Nanobody mutations against a Uma2 family endonuclease

The starting design was a 112-residue nanobody that sat against a largely loop-built patch of a Uma2 family endonuclease from Accumulibacter sp., using framework residues as well as all three CDRs. All structures and outcomes here were predicted by a model, and none was tested experimentally. Numbering is sequential along each chain and follows no antibody scheme.

Target sequence: MPRDGRGDDFVDRFAECLGSGPSASYMVRVQNPIVLDERSEPQPDIALVKRANYADRHPTPADVLLIVEVSDTTLDYDRDVKFALYARHGIPEVWLCDVKAGELAVFREPIEGQYRLMHKPTTSETVAPLWVPVVRVAVADVLA

Starting design: EVQLVESGGGLVQAGGSLRLSCVASGITLRNKVIAWYRQPPGNERDWVATIMGDGELLADSVKGRFTVSRDNAKNTLYLQMNSLEPEDTATYYCWDTLREIWGQGTLVTVSS

Predicted structure:
Amino acid sequence: MPRDGRGDDFVDRFAECLGSGPSASYMVRVQNPIVLDERSEPQPDIALVKRANYADRHPTPADVLLIVEVSDTTLDYDRDVKFALYARHGIPEVWLCDVKAGELAVFREPIEGQYRLMHKPTTSETVAPLWVPVVRVAVADVLA
Amino acid sequence: EVQLVESGGGLVQAGGSLRLSCVASGITLRNKVIAWYRQPPGNERDWVATIMGDGELLADSVKGRFTVSRDNAKNTLYLQMNSLEPEDTATYYCWDTLREIWGQGTLVTVSS
Repeated sequence: MPRDGRGDDFVDRFAECLGSGPSASYMVRVQNPIVLDERSEPQPDIALVKRANYADRHPTPADVLLIVEVSDTTLDYDRDVKFALYARHGIPEVWLCDVKAGELAVFREPIEGQYRLMHKPTTSETVAPLWVPVVRVAVADVLA
Repeated sequence: EVQLVESGGGLVQAGGSLRLSCVASGITLRNKVIAWYRQPPGNERDWVATIMGDGELLADSVKGRFTVSRDNAKNTLYLQMNSLEPEDTATYYCWDTLREIWGQGTLVTVSS
């Protein structure tokens, strides 16, 4: 997926920070597919999934704890479609890193194909995935 | 108003089992994300487990020994603790992760 070096750096930072938690509980996948249904197999920039053997199958919604998407464009149709898809399949939490704005948006409560809650933590705050609240991410560390 | 009330703590010998309850009022627990934490004496609170829907995720230190479950008819969450060790001694709390609401805690003491 082509993006400038700033976007790649954000992915690396998120992967490092999110990978610092309890290693027996979950895995960090970088740009690897998940299978939402027979016709939907997106490749999120980062997915936290329950630790399991994925050699013979990709993770499904029941395996997914968090998705992080890094975008270097403003709102576009493909991203909006992808977020609606995640919400329809019950993906509990999605983080969107806007490379241009240098901002993080946290989406929660998927209901009827939409996330009902969104907030943007400031660079002075920490944020943690709902599933793994012990993994605290300093926003400044991932948005540097 | 939303309240979470833990119960079921007590004194138990090492190797024993104990089942903790977290009863909610003011909200329906169905589809809520609730975590169990524990605070050992003189230490910070440690994450133990998260329950969301029918799924669970457990901390490394308790995996294989503890399980979590939900009874939606009773608006109650459970933490089943087996093969208890003295290191499991702590005050146990349930916590609504989204609303950031804590219960009052229930003390578990594991003696050797």

The target loop from L130 to V134 lay at the centre. Binder V33 and T97 rested on its L130, while T50, M52 and L57 surrounded its W131, and Y37, W47 and W95 met its P133. Binder T50 also hydrogen-bonded to the W131 backbone. At one edge, binder L58, D60 and K63 made hydrogen bonds with target S23 to S25. Elsewhere, binder L98 lay against target E109 and L117.

In round 1, the CDR2 mutations I51T/A59L were predicted to improve binding. The polar T51 grazed target W131, where isoleucine had made no lasting contact, and the larger L59 only brushed target S25, as alanine had. Binder D60 lost its contact with target P22 and its hydrogen bond to A24. These changes did not explain the gain. Both mutations entered the running best.

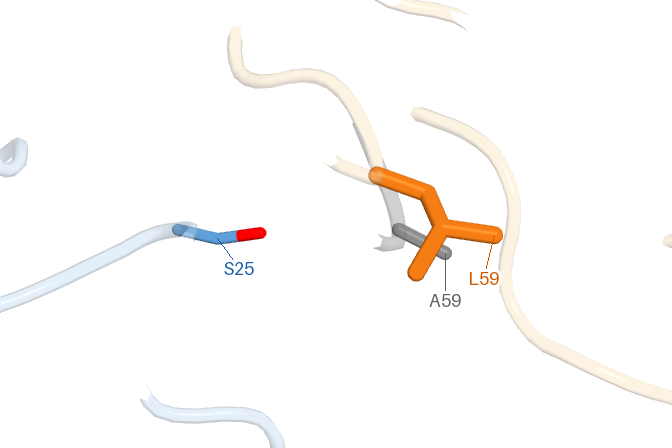
A59L beside target S25, with the old side chain gray, the new one orange and target residues blue. In every panel, a dashed line is a polar contact in that particular model; the text counts only contacts that most of the models share.

Round 2 added V33I/L98I, in CDR1 and CDR3, and predicted affinity increased. The longer I33 kept target L130 and also reached W131, while I98 kept target E109 and exchanged L117 for L130. Binder L57 picked up target V132. Fuller hydrophobic cover of the loop may have helped, though neither mutation could be credited alone. Both were carried forward.

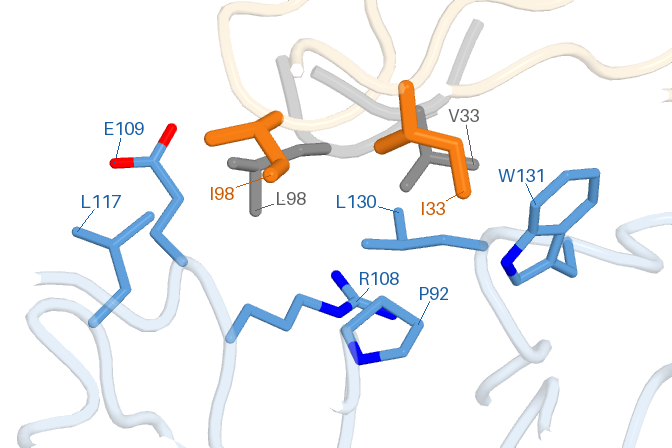
V33I and L98I with target E109, L117, L130 and W131.

With M52R/G55S in CDR2, round 3 left predicted binding about the same. Arginine retained methionine's contact with target W131 but traded P92 for a hydrogen bond to the G90 backbone. S55 settled against W131, and binder I33 moved from W131 to P92. Gains and losses may have cancelled, and the running best stayed as it was.

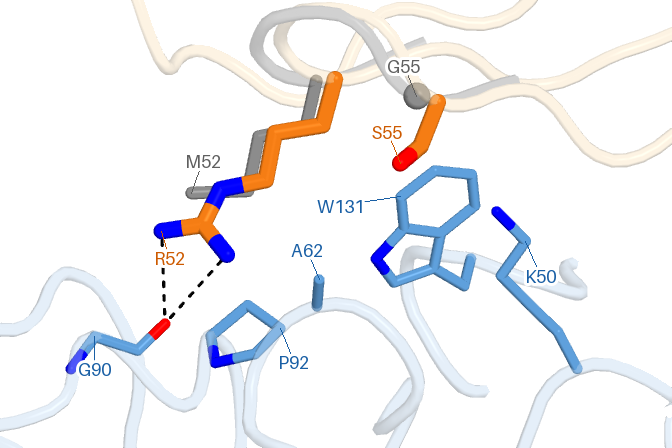
M52R and G55S with target G90, P92 and W131.

Round 4 tried L57S/L58N in CDR2, which was predicted to weaken binding greatly. L57 had nestled among target S25, L65, W131 and V132, whereas the small, polar serine hydrogen-bonded to target K50. N58 only skimmed W131. The pose shifted, and binder R99 lost its salt bridge to target E109. Removing the hydrophobic contacts at 57 was a plausible cause, and the pair was dropped.

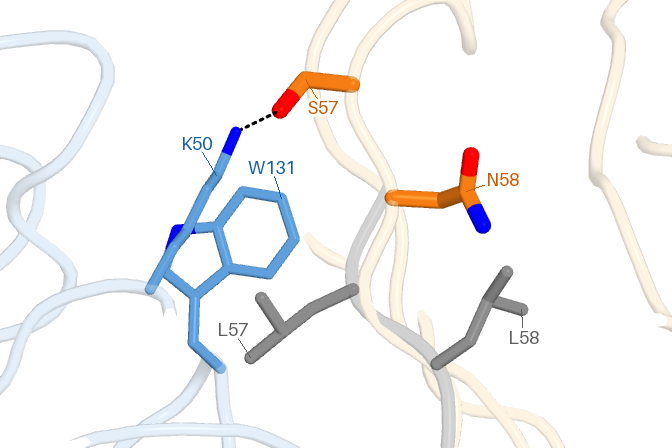
L57S and L58N near target K50 and W131, with the old binder laid onto the new pose.

The round 5 variant, M52I/L57F, was expected to be a much weaker binder. The model could not place it reliably, so its contacts were unknown. Both original side chains had lain against target W131, and both replacements were hydrophobic too, suggesting that shape mattered as well as greasiness.

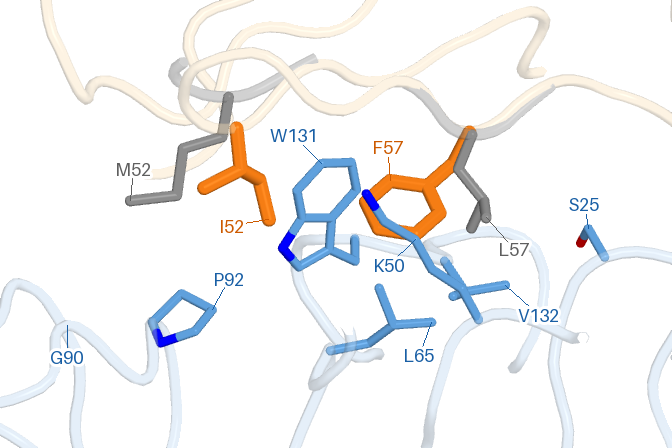
M52I and L57F laid onto the earlier pose, with target S25, L65, P92 and W131.

L57D/T97S, in round 6, was predicted to impair binding severely. No dependable pose emerged. Aspartate would put a charge into the largely nonpolar site that L57 had filled, and serine would remove a CDR3 methyl group near target L130. Either could have contributed.

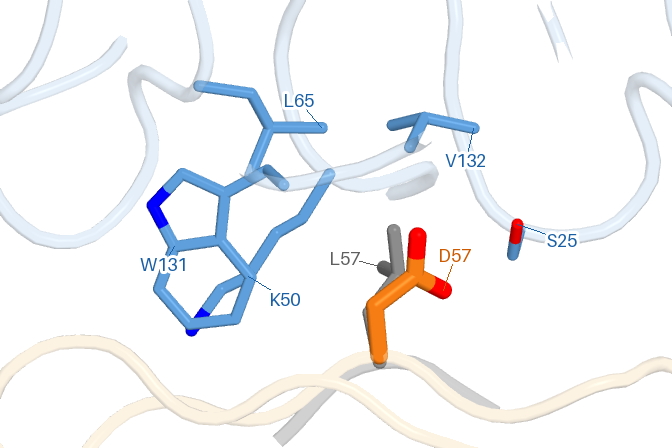
L57D laid onto the earlier pose, with target S25, L65, W131 and V132.

Round 7 made T50S/E56L in CDR2, and predicted affinity decreased. S50 preserved both the packing and the backbone hydrogen bond with target W131, while residue 56 remained marginal to the interface. Binder M52 lost target P92, which I33 took up, and L57 lost target V132. The cost may have come indirectly, through these neighbours.

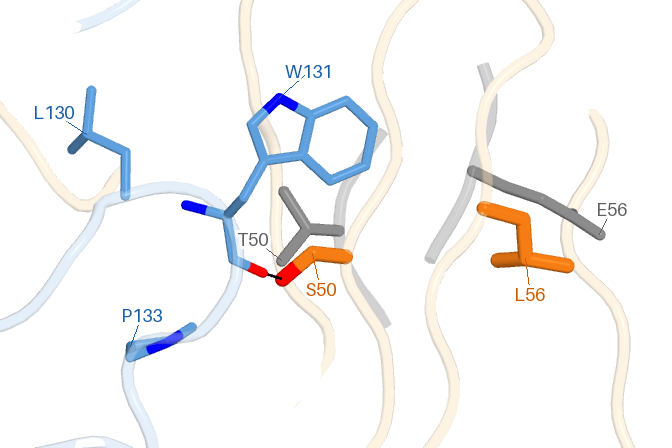
T50S and E56L with target L130, W131 and P133.

In round 8, E56L/L58I made the nanobody far less likely to bind, by the model. L56 grazed target K50 and W131, as glutamate had, and I58 made a backbone hydrogen bond to target S25. However, binder I33, M52 and T97 lost their respective contacts with target W131, P92 and L130. Mutations at the rim appeared to loosen the centre.

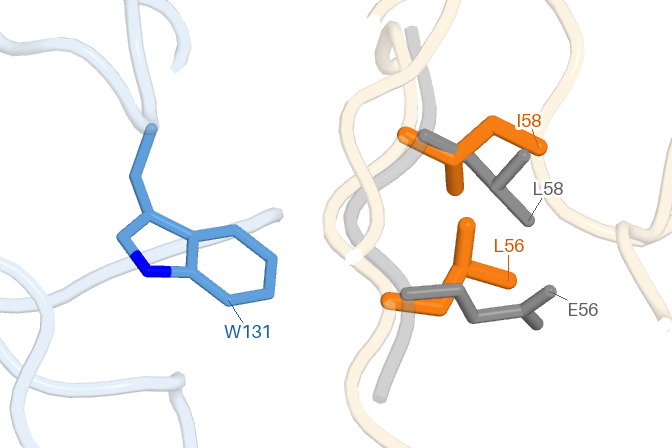
E56L and L58I with target W131.

Round 9 introduced M52S/L57G, and predicted affinity decreased sharply. The pose was uncertain. Serine and glycine offered little to replace the nonpolar side chains that had covered target W131, P92 and L65, which probably accounted for the loss.

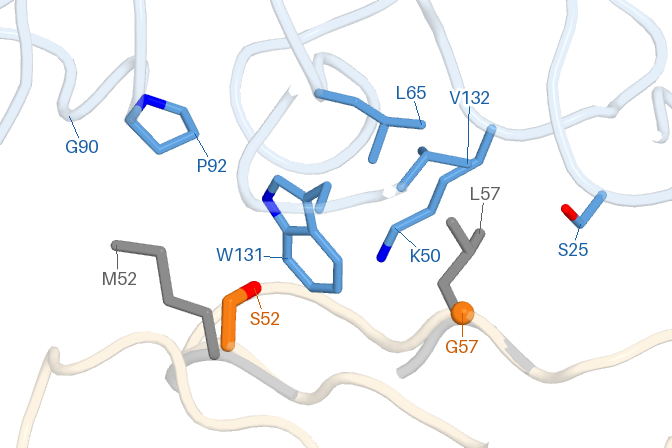
M52S and L57G laid onto the earlier pose, with target L65, P92, W131 and V132.

T51V/G55P followed in round 10 and was predicted to weaken binding substantially. Both CDR2 residues had touched the target only lightly, and the variant had no trustworthy pose, so contacts gave no explanation. Proline may have prevented a backbone shape that glycine allowed.

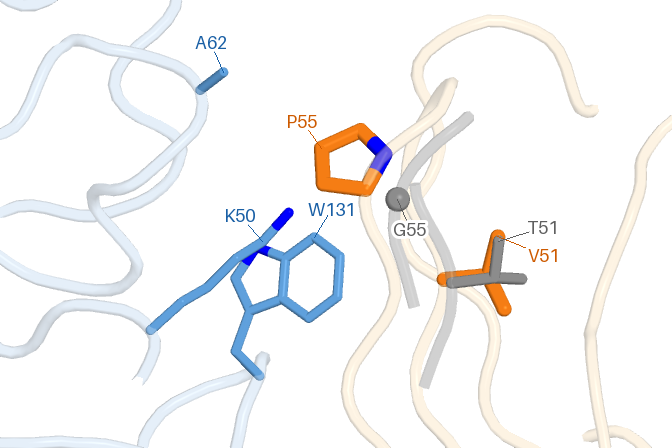
T51V and G55P with target K50, A62 and W131.

For round 11, T51G/L57E gave what was expected to be a far weaker binder. It too could not be placed with confidence. Glycine may have made CDR2 more flexible, and a charged glutamate seemed a poor match for target L65, W131 and V132, where leucine had sat.

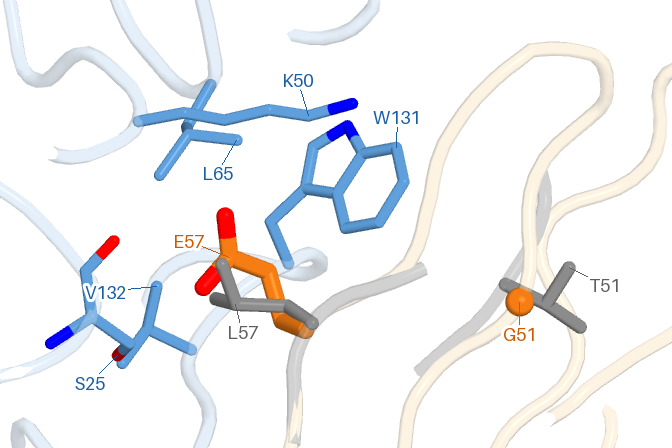
T51G and L57E laid onto the earlier pose, with target S25, L65, W131 and V132.

Round 12 brought in two aromatic residues, I33F/T97W, and was predicted to impair binding greatly. Both old side chains had leaned on target L130. One or both rings may have crowded that spot, but without a reliable pose this remained a guess.

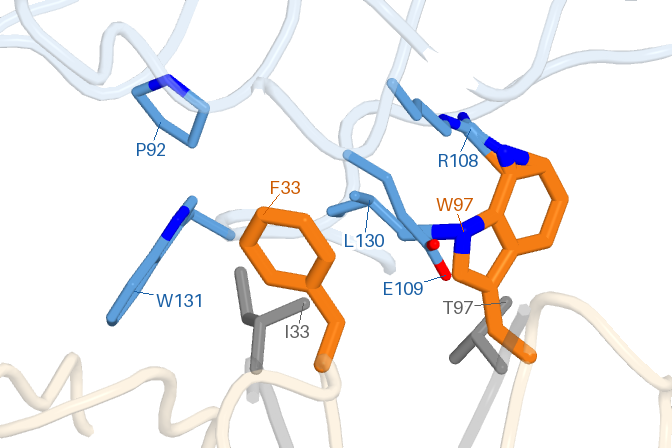
I33F and T97W with target P92, L130 and W131.

After L58E/R99L in round 13, the design was less likely to bind, by the model. E58 hydrogen-bonded to target S25 through its backbone, which required no glutamate. In CDR3, L99 gave up arginine's salt bridge to target E109 and found no lasting replacement. Binder I33 also lost target W131, and L57 lost target L65. Any of these losses could have mattered.

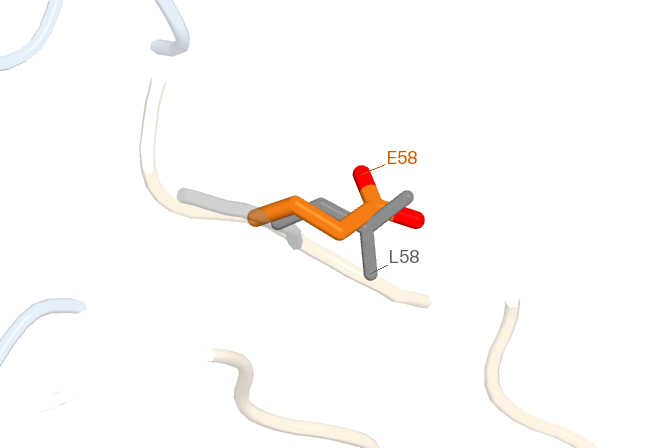
L58E, with no target residue close enough to be drawn.

Round 14 tested E56Q/T97L, with a large decrease in predicted affinity. The model did not settle on a pose. Glutamine removed a negative charge near target K50, and leucine may have been too bulky for threonine's place beside target L130. The round 2 design remained the running best.

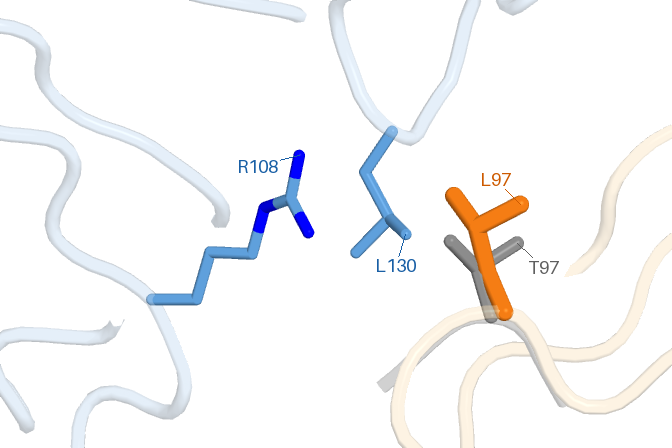
T97L with target R108 and L130.

In round 15, I33F/I98L was predicted to strengthen binding. The F33 ring kept target L130 and W131 and extended to P92, which binder M52 released. The restored L98 kept target L130 and exchanged E109 for L117. Binder W47 gained target P22, and W95 and T97 gained target P133, although L57 lost target V132 and R99 lost its salt bridge. Since phenylalanine fitted here, the loss in round 12 probably arose from T97W or from the combination of side chains. Both mutations were kept.

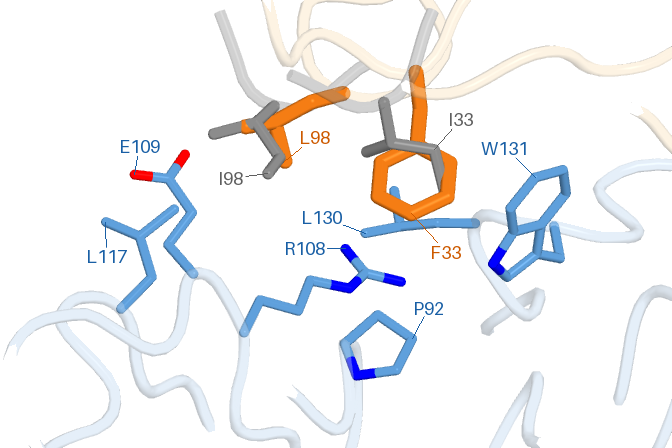
I33F and I98L with target P92, L117, L130 and W131.

The round 15 design was the best overall. It carried V33F/I51T/A59L relative to the start, had a confidently modelled interface and was expected to be a far stronger binder.

Final design: EVQLVESGGGLVQAGGSLRLSCVASGITLRNKFIAWYRQPPGNERDWVATTMGDGELLLDSVKGRFTVSRDNAKNTLYLQMNSLEPEDTATYYCWDTLREIWGQGTLVTVSS

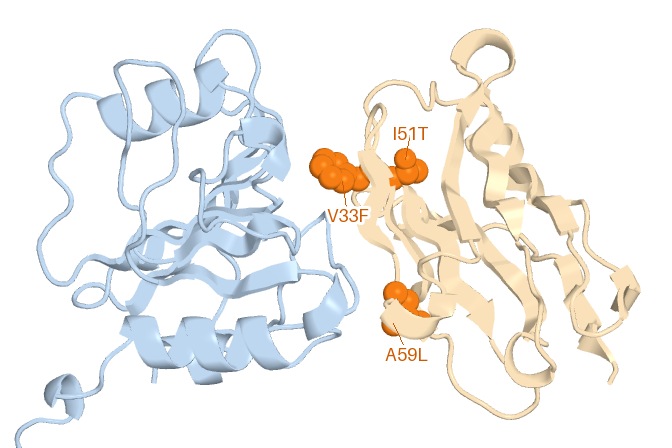
The final complex, with the target pale blue, the binder pale orange and the side chains of V33F/I51T/A59L as orange spheres.

The predictions favored close hydrophobic cover of target L130, W131 and P133. At binder position 33, they preferred an aromatic ring spanning target P92, L130 and W131, and V33F was all that separated the final design from that of round 1. Binder T50 and M52 held W131, with T50 also bonding to its backbone, while the aromatic Y37, W47 and W95 enclosed P133. Leucine suited position 57, against target S25, L65 and W131, and a compact threonine suited 97. Binder L98 bridged target L117 and L130, and the L58 backbone bonded to target S25.

The predictions argued against small, charged or aromatic replacements for binder L57, against shrinking or enlarging T97, and against proline at 55. Variants mutated at the rim positions 56 and 58 also lost predicted affinity. Each of these cautions came from paired mutations, so none was established for one residue alone.